Client: The target is a bacteriophage protein from Burkholderiaceae, and the site is crowded with acidic side chains, with a few nonpolar ones between them. How does a nanobody grip a surface so comfortable in water?

Target sequence: MEHGQVGHDDPSKDRRDEIQQQLATYGYRMEYDAGAIPGEGHCLVSLDTGEAVDDVPEPIATLAEEWSQLTDDLENP

Starting nanobody: QLQLQESGPGLVKPSETLSLTCTVSGGSISFRRYYWGWIRQPPGKGLEWIGHIYYSGRIRYNPSLENRVTISVDTSKNQFSLKLSSVTAADTAVYYCARIKVFNRRSIHRGQGTLVTVSS

Computed backbone of the complex, before any changes:
């Protein structure tokens, strides 16, 4: 079973990987951007331009939000 | 048009508590897609993150300040606040409240800032 091996001890990491795969089909990726406020680094990036983006249509915006919230939870258990 | 306005005393005595309020207008405080928080700039130095409120009302603080800092929110008044206890001269700074995009942390909307001086 897929869930039993990959990320079975941390379902949030599995879901983040799934989101990254989904975002890639739209031409986007979540990245850590250390140039933000200290301690706060992740941005949604266009694969075409390599630049962080603010406005994207659904379902990209919701996927990026979910990824960010999962990451925040992992960093602040 | 969204606006953030800091308010509170500009002068605080050493060992006392610095207390600031951010009033938000032109939009509602929402934890979807935005964090709401505080940053400061001591004289001659760069910006220093203090902490922010994120989804579900959880709060993250700068570890260097976490023993002395409390951030709270009152959504019915569309306000959030900062309390920093046991202040010293090192806490003198311009304090800004801010709204930050969850998935683009470089996208920050901040207030004009308010100078707080810690002095006898």
């Amino acid at each position: 079973m897929e869930h039993g091996q990959v990320g079975h001890d941390d379902p949030s990491k599995d879901r983040r990987d799934e989101i990254q795969q989904q975002l890639a089909t739209y031409g986007y990726r979540m990245e850590y951007d250390a140039g933000a406020i200290p301690g706060e680094g992740h941005c949604l990036v266009s694969l075409d331009t390599g630049e962080a983006v603010d406005d994207v249509p659904e379902p990209i915006a919701t996927l990026a939000e979910e990824w960010s919230q999962l990451t925040d939870d992992l960093e602040n258990p | 048009q969204l606006q953030l306005q800091e308010s509170g005393p500009g002068l605080v005595k050493p060992s006392e508590t610095l207390s600031l309020t951010c009033t938000v207008s032109g939009g509602s405080i929402s934890f979807r897609r935005y964090y709401w928080g505080w940053i400061r700039q001591p004289p001659g130095k760069g910006l220093e993150w203090i902490g922010h409120i994120y989804y579900s009302g959880r709060i993250r603080y700068n570890p260097s300040l976490e023993n002395r800092v409390t951030i709270s929110v009152d959504t019915s008044k569309n306000q959030f606040s900062l309390k920093l206890s046991s202040v010293t001269a090192a806490d003198t700074a311009v304090y800004y409240c801010a709204r930050i995009k969850v998935f683009n942390r470089r996208s920050i909307h901040r207030g004009q800032g308010t100078l707080v001086t810690v002095s006898s």

Consultant: It has to compensate for the water it displaces. Nothing here comes from an assay; structures and binding effects are all model predictions. Numbering is sequential along each chain, without an antibody scheme. Each step mutates the parent, meaning the best binder so far.

Client: Does Arg33His with Phe103Tyr give better affinity than the starting design has?

Consultant: Yes, better predicted affinity, so both carry forward. In CDR1, His33 trades salt bridges to the target's Glu58 and Glu65 for packing and a hydrogen bond with Glu65. In CDR3, Tyr103 keeps the backbone pairing with target Leu44, adds contact with Val56 and Glu65, and hydrogen-bonds to Asp54's backbone. Either mutation could be responsible.

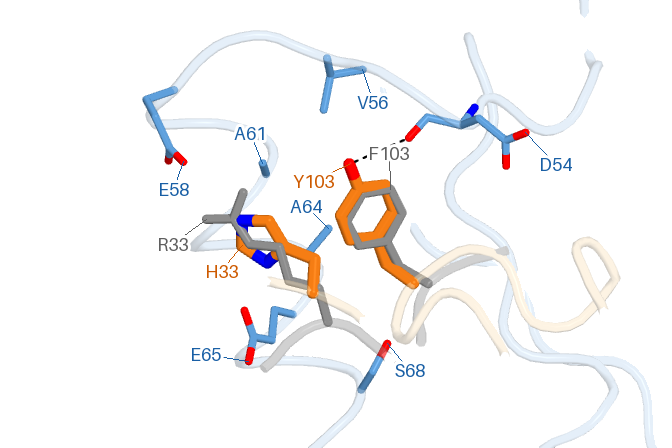
Phe103Tyr and Arg33His, with old side chains gray, new ones orange, and target residues including Asp54, Val56 and Glu65 blue. Throughout, dashed lines are the polar contacts of just the one model drawn; the text counts only contacts that most of the models share.

Client: If we swap in Arg105Asn and Arg106His, does the binder hold on any differently?

Consultant: Yes, it is predicted to lose hold, and the parent stays. These CDR3 arginines form salt bridges with the target's Asp72 and Asp33, respectively. Asn105 keeps a backbone bond to target His42, but His106 only grazes Asp33. Losing both charge pairs probably hurts.

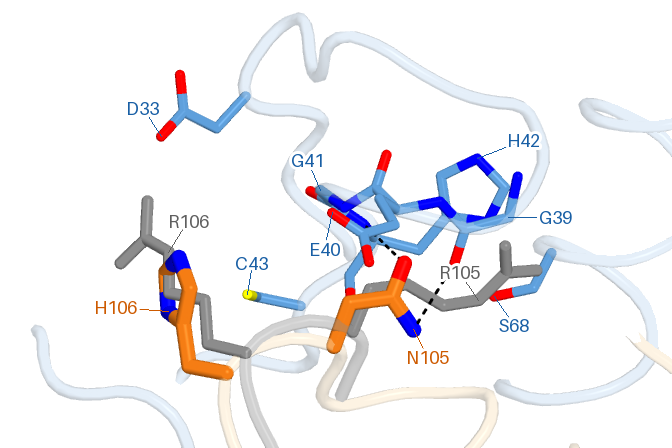
Arg105Asn and Arg106His beside target Asp33, Glu40 and His42.

Client: Up, down or flat: how do Arg32Gly and Tyr35Ile affect binding?

Consultant: Up, in the prediction, making this the parent. Gly32 gives up arginine's salt bridge to target Glu58 and hydrogen bond to Thr62. Also in CDR1, Tyr35 only brushes target Pro38, and Ile35 has no lasting contact. These contacts don't explain the gain.

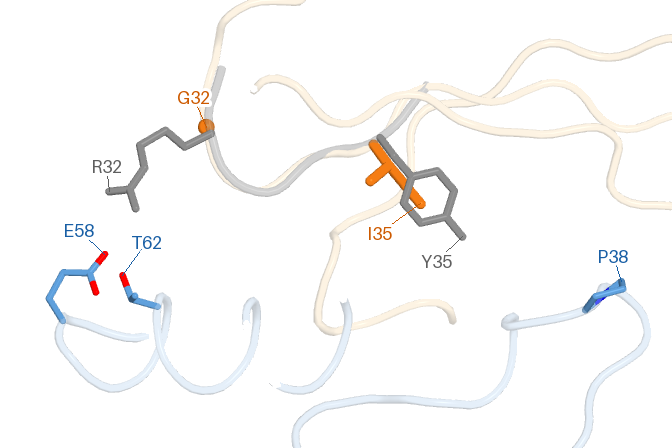
Arg32Gly and Tyr35Ile with target Pro38, Glu58 and Thr62.

Client: Does Tyr61His with Tyr103Asp improve on the parent's affinity?

Consultant: No, predicted affinity is far poorer. In CDR2, position 61 loses only a faint touch on target Asn76. Asp103 keeps the backbone pairing but loses the ring's packing against target Ala61, Ala64 and Glu65. A carboxylate among acidic and nonpolar neighbours is the likelier culprit.

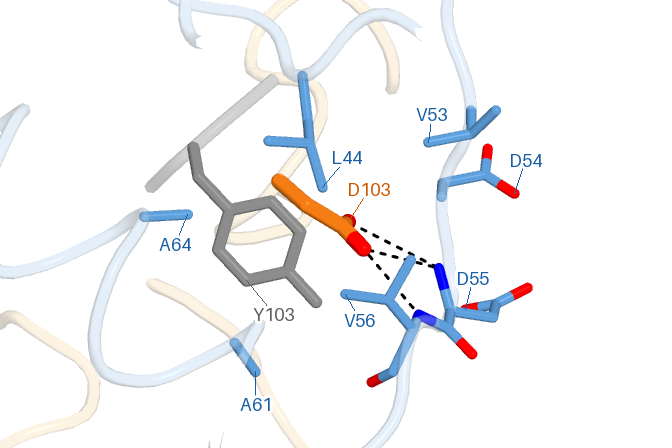
Tyr103Asp among target Leu44, Asp54, Val56 and Ala61.

Client: Would Tyr103Arg with Arg106Leu change the binder's hold?

Consultant: Yes, the modelled hold is far weaker. The pair removes both the packed ring and the salt bridge to target Asp33. The variant cannot be placed reliably, so its new contacts are unknown.

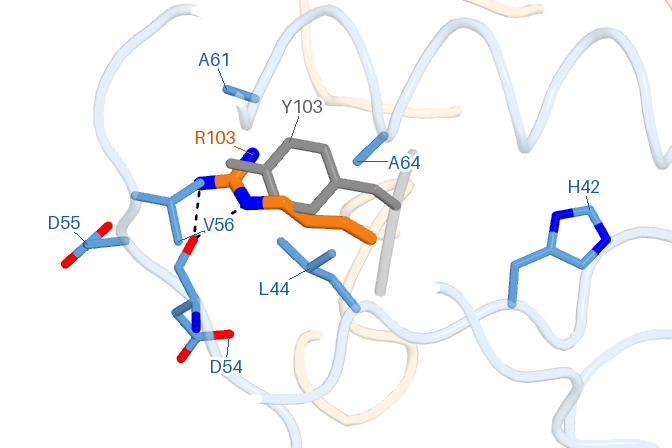
Tyr103Arg with target Leu44, Asp54 and Ala64.

Client: Is binding up, down or flat with Lys101Asn and Tyr103Phe?

Consultant: Down, as computed. In CDR3, Asn101 keeps lysine's contacts with target Asp54 but loses the salt bridge to Asp55. Phe103 retains much of the ring packing, without the hydrogen bond to target Asp54's backbone. This step cannot separate those losses.

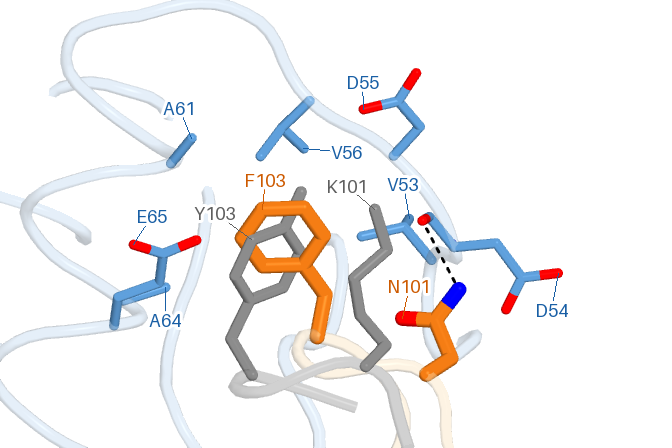
Tyr103Phe and Lys101Asn near target Asp54, Asp55 and Val56.

Client: Do His33Ala and Asn104His give better affinity than the parent has?

Consultant: No, poorer predicted affinity. Ala33 cannot make the hydrogen bonds that histidine offers target Glu58 and Glu65 in this parent. In CDR3, His104 still bonds to target Asp54 and shifts its packing from Cys43 to Ala52, Val53 and Asp54. Any benefit there seems too small to compensate.

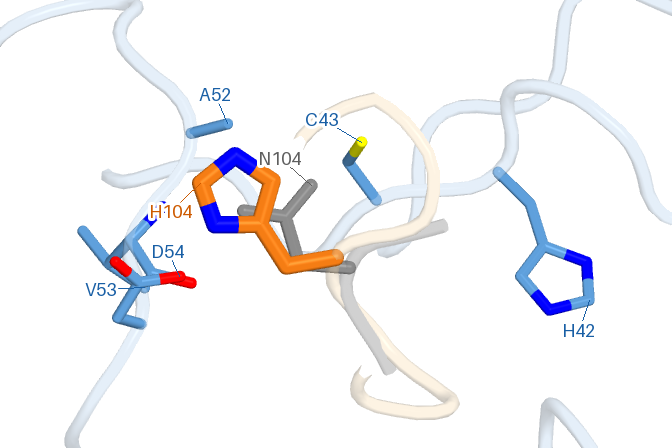
Asn104His beside target Cys43, Ala52, Val53 and Asp54.

Client: With Tyr103Met alone, does the binder hold on differently?

Consultant: Yes, it is predicted to hold far less well, with no dependable binding arrangement. This isolates position 103. Methionine is hydrophobic but flexible, which suggests that the patch around target Leu44, Val56, Ala61 and Ala64 prefers a broad, rigid ring.

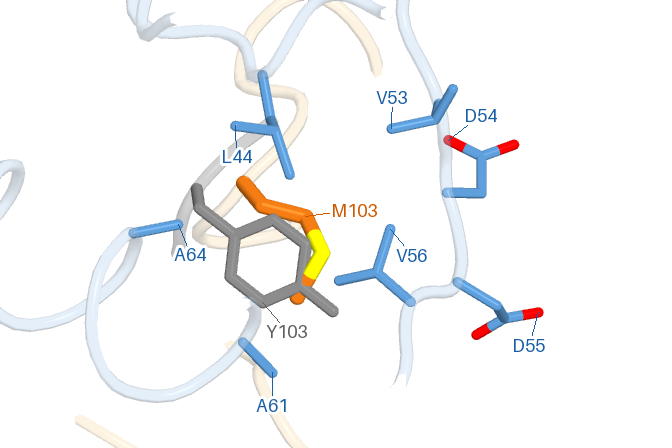
Tyr103Met with target Leu44, Val56, Ala61 and Ala64.

Client: Which way does binding go with Arg105Leu and Ser107Asn?

Consultant: Sharply down, by prediction. Leu105 rests against target Gly41, giving up arginine's packing on Glu40, hydrogen bonds to His42 and salt bridge to Asp72. Further along CDR3, Asn107 loses serine's hydrogen bond to target Asp54. Both remove polar links, so both may contribute.

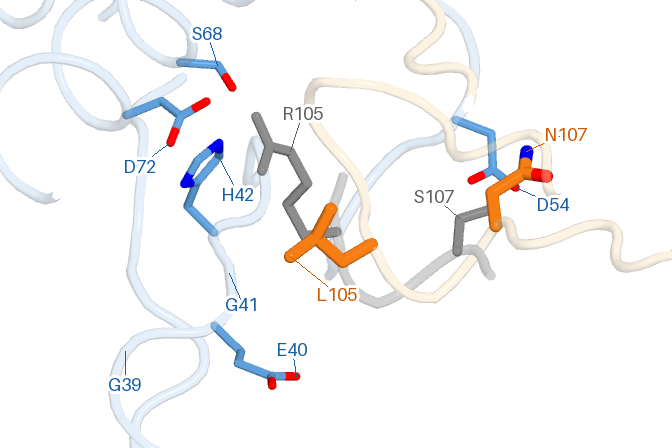
Arg105Leu and Ser107Asn near target Gly41, His42, Asp54 and Asp72.

Client: Does the reversion Gly32Arg improve affinity?

Consultant: Yes, predicted affinity improves, and this becomes the parent. Where glycine has no stable contact, Arg32 restores the salt bridge to target Glu58, and the binder's His33 regains packing on target Glu65. This implies that the earlier paired gain comes from Tyr35Ile, despite the loss of arginine.

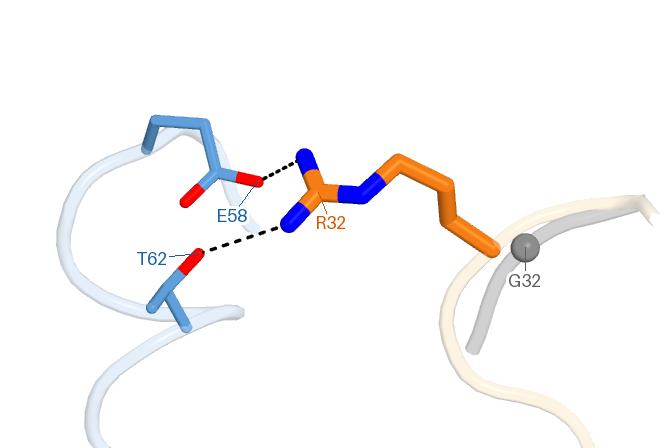
Gly32Arg with target Glu58 and Thr62.

Client: If we bring in Val102Tyr and Asn104Ser, does the grip change?

Consultant: Yes, the computed grip is far weaker. In CDR3, Tyr102 keeps the backbone's hydrogen bond to target Ser68 but packs there instead of on Glu65. Ser104 still bonds to target Asp54 but leaves Cys43. CDR1 also loses its links to target Glu58, so the bulkier residue may be shifting the binder.

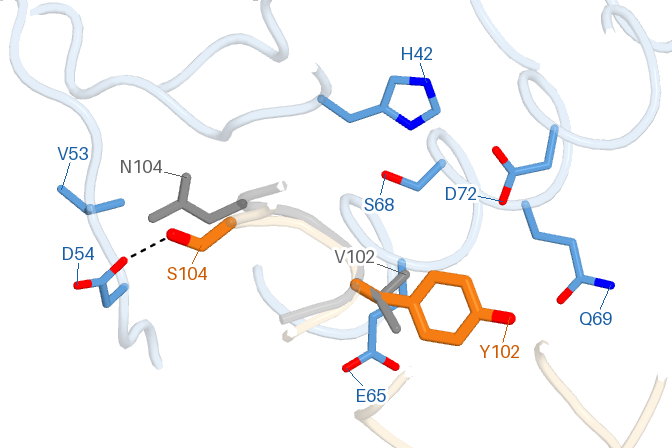
Val102Tyr and Asn104Ser beside target Asp54, Glu65 and Ser68.

Client: Up, down or flat for His52Tyr with Arg60Leu?

Consultant: Flat, as modelled, so the parent stays. In CDR2, Tyr52 loses histidine's hydrogen bond to target Asp72. Leu60 loses the salt bridge to target Asp73, keeping only packing on Asn76. The binder's Tyr54 and Tyr55 gain contacts along that target helix, perhaps offsetting the losses.

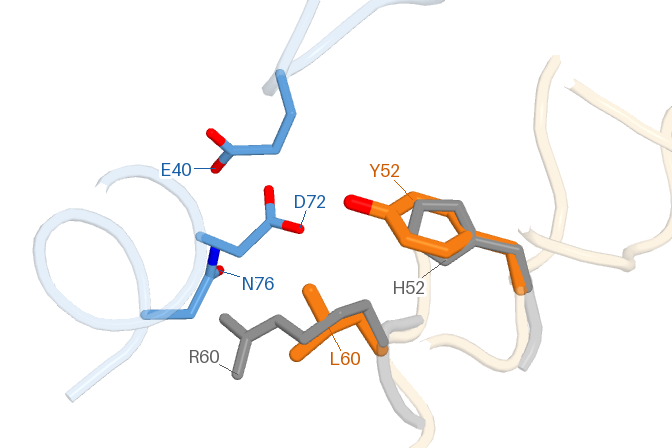
Arg60Leu and His52Tyr near target Glu40, Asp72 and Asn76, with the old binder laid onto the new pose.

Client: Does Arg60Gln give better affinity than the parent has?

Consultant: Yes, better predicted affinity, and it carries forward. Gln60 still packs on target Asp72, replaces the Asp73 salt bridge with a hydrogen bond, and lets go of Asn76. The binder's Arg58 pairs with target Asp73 and gains contact with Gln69, so a second positive charge here may be unnecessary.

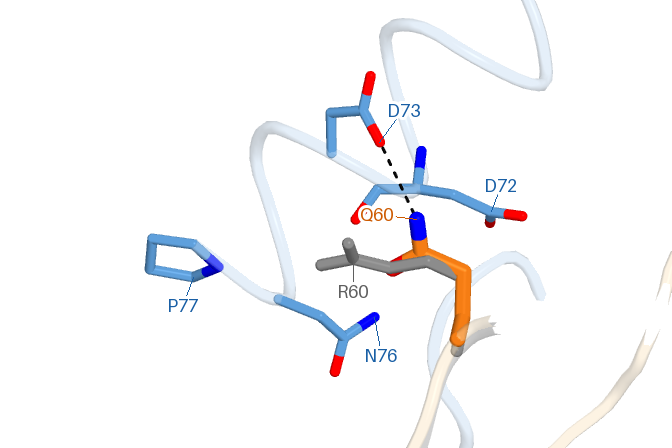
Arg60Gln with target Asp72, Asp73 and Asn76.

Client: Does Gln60Tyr make it hold on any differently?

Consultant: Not really; the predicted hold is about the same, and glutamine stays. Tyr60 preserves the packing on target Asp72 and the hydrogen bond to Asp73. Its extra packing on Asp73 brings no evident advantage.

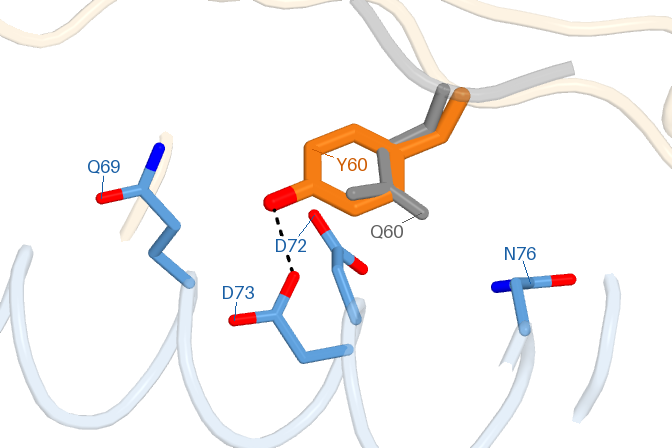
Gln60Tyr beside target Gln69, Asp72 and Asp73.

Client: Do Tyr103Phe and Arg106Lys send binding up or down, or leave it flat?

Consultant: Flat, in the prediction, so the parent stands. Phe103 loses the hydrogen bond to target Asp54's backbone but keeps the packing, while Lys106 preserves the salt bridge to target Asp33. The hydroxyl looks dispensable, which points to Lys101Asn as the likelier cause of the earlier drop with phenylalanine.

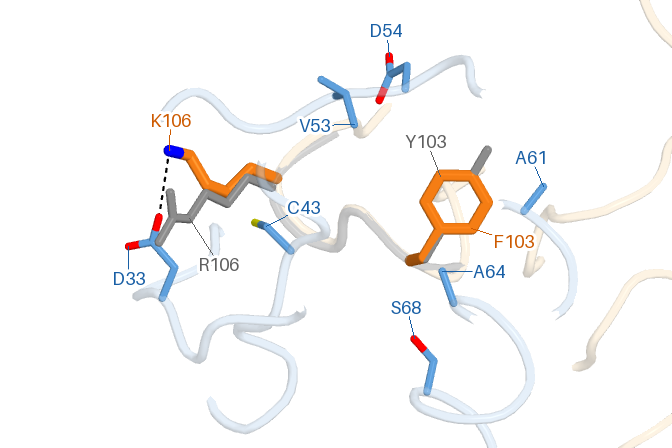
Tyr103Phe and Arg106Lys with target Asp33, Asp54 and Ala61.

Client: Is affinity any better with Tyr103Arg and Arg106Ala?

Consultant: No, it is predicted to be far poorer. The ring and the charge facing target Asp33 both disappear again, and no trustworthy pose emerges. Even on this acidic surface, arginine at 103 apparently cannot make up for them.

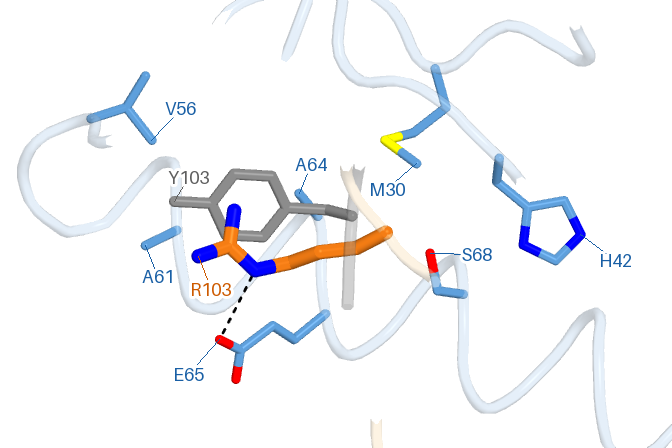
Tyr103Arg with target Val56, Ala61, Ala64 and Glu65.

Client: If we swap in Asn104Met and Arg105Leu, does the hold change?

Consultant: Yes, it is expected to be far weaker. The parent's Asn104 hydrogen-bonds to target Asp54, and its Arg105 pairs with target Asp72. Nonpolar side chains can supply neither interaction, though the variant's placement is too uncertain to describe new contacts.

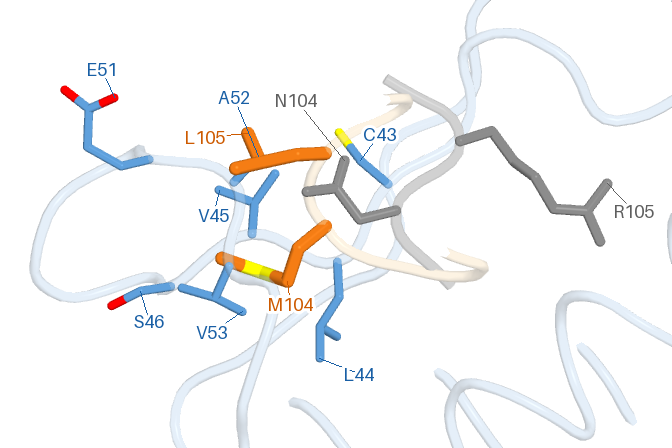
Arg105Leu and Asn104Met near target Cys43, Leu44 and Val53, with the variant laid onto the earlier design's pose.

Client: Which design comes out best overall?

Consultant: The one carrying Arg33His, Tyr35Ile, Arg60Gln and Phe103Tyr. It is predicted to bind far better than the start, with a confidently modelled interface.

Final nanobody: QLQLQESGPGLVKPSETLSLTCTVSGGSISFRHYIWGWIRQPPGKGLEWIGHIYYSGRIQYNPSLENRVTISVDTSKNQFSLKLSSVTAADTAVYYCARIKVYNRRSIHRGQGTLVTVSS

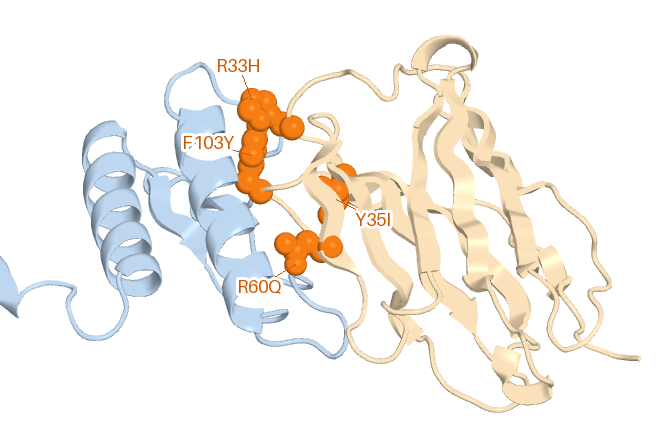
The whole final complex, with the target pale blue, the binder pale orange, and side chains that differ from the start as orange spheres.

Client: So what does this target want from a binder?

Consultant: The predictions favor an aromatic ring, tyrosine or phenylalanine, at binder position 103, lying against target Leu44, Val56, Ala61 and Ala64. Around it, they favor positive side chains with specific partners: binder positions 101, 105 and 106 facing target Asp55, Asp72 and Asp33, and position 32 facing target Glu58. The binder's small polar Asn104 and Ser107 bond to target Asp54, although most CDR3 evidence comes from paired mutations.

Elsewhere on the binder, they favor keeping histidine at 33, isoleucine at 35 for reasons the contacts don't reveal, and a neutral hydrogen-bonding side chain at 60. They argue against a charged or flexible replacement for the ring, against stripping charges from CDR3 and, less certainly, against bulk at 102.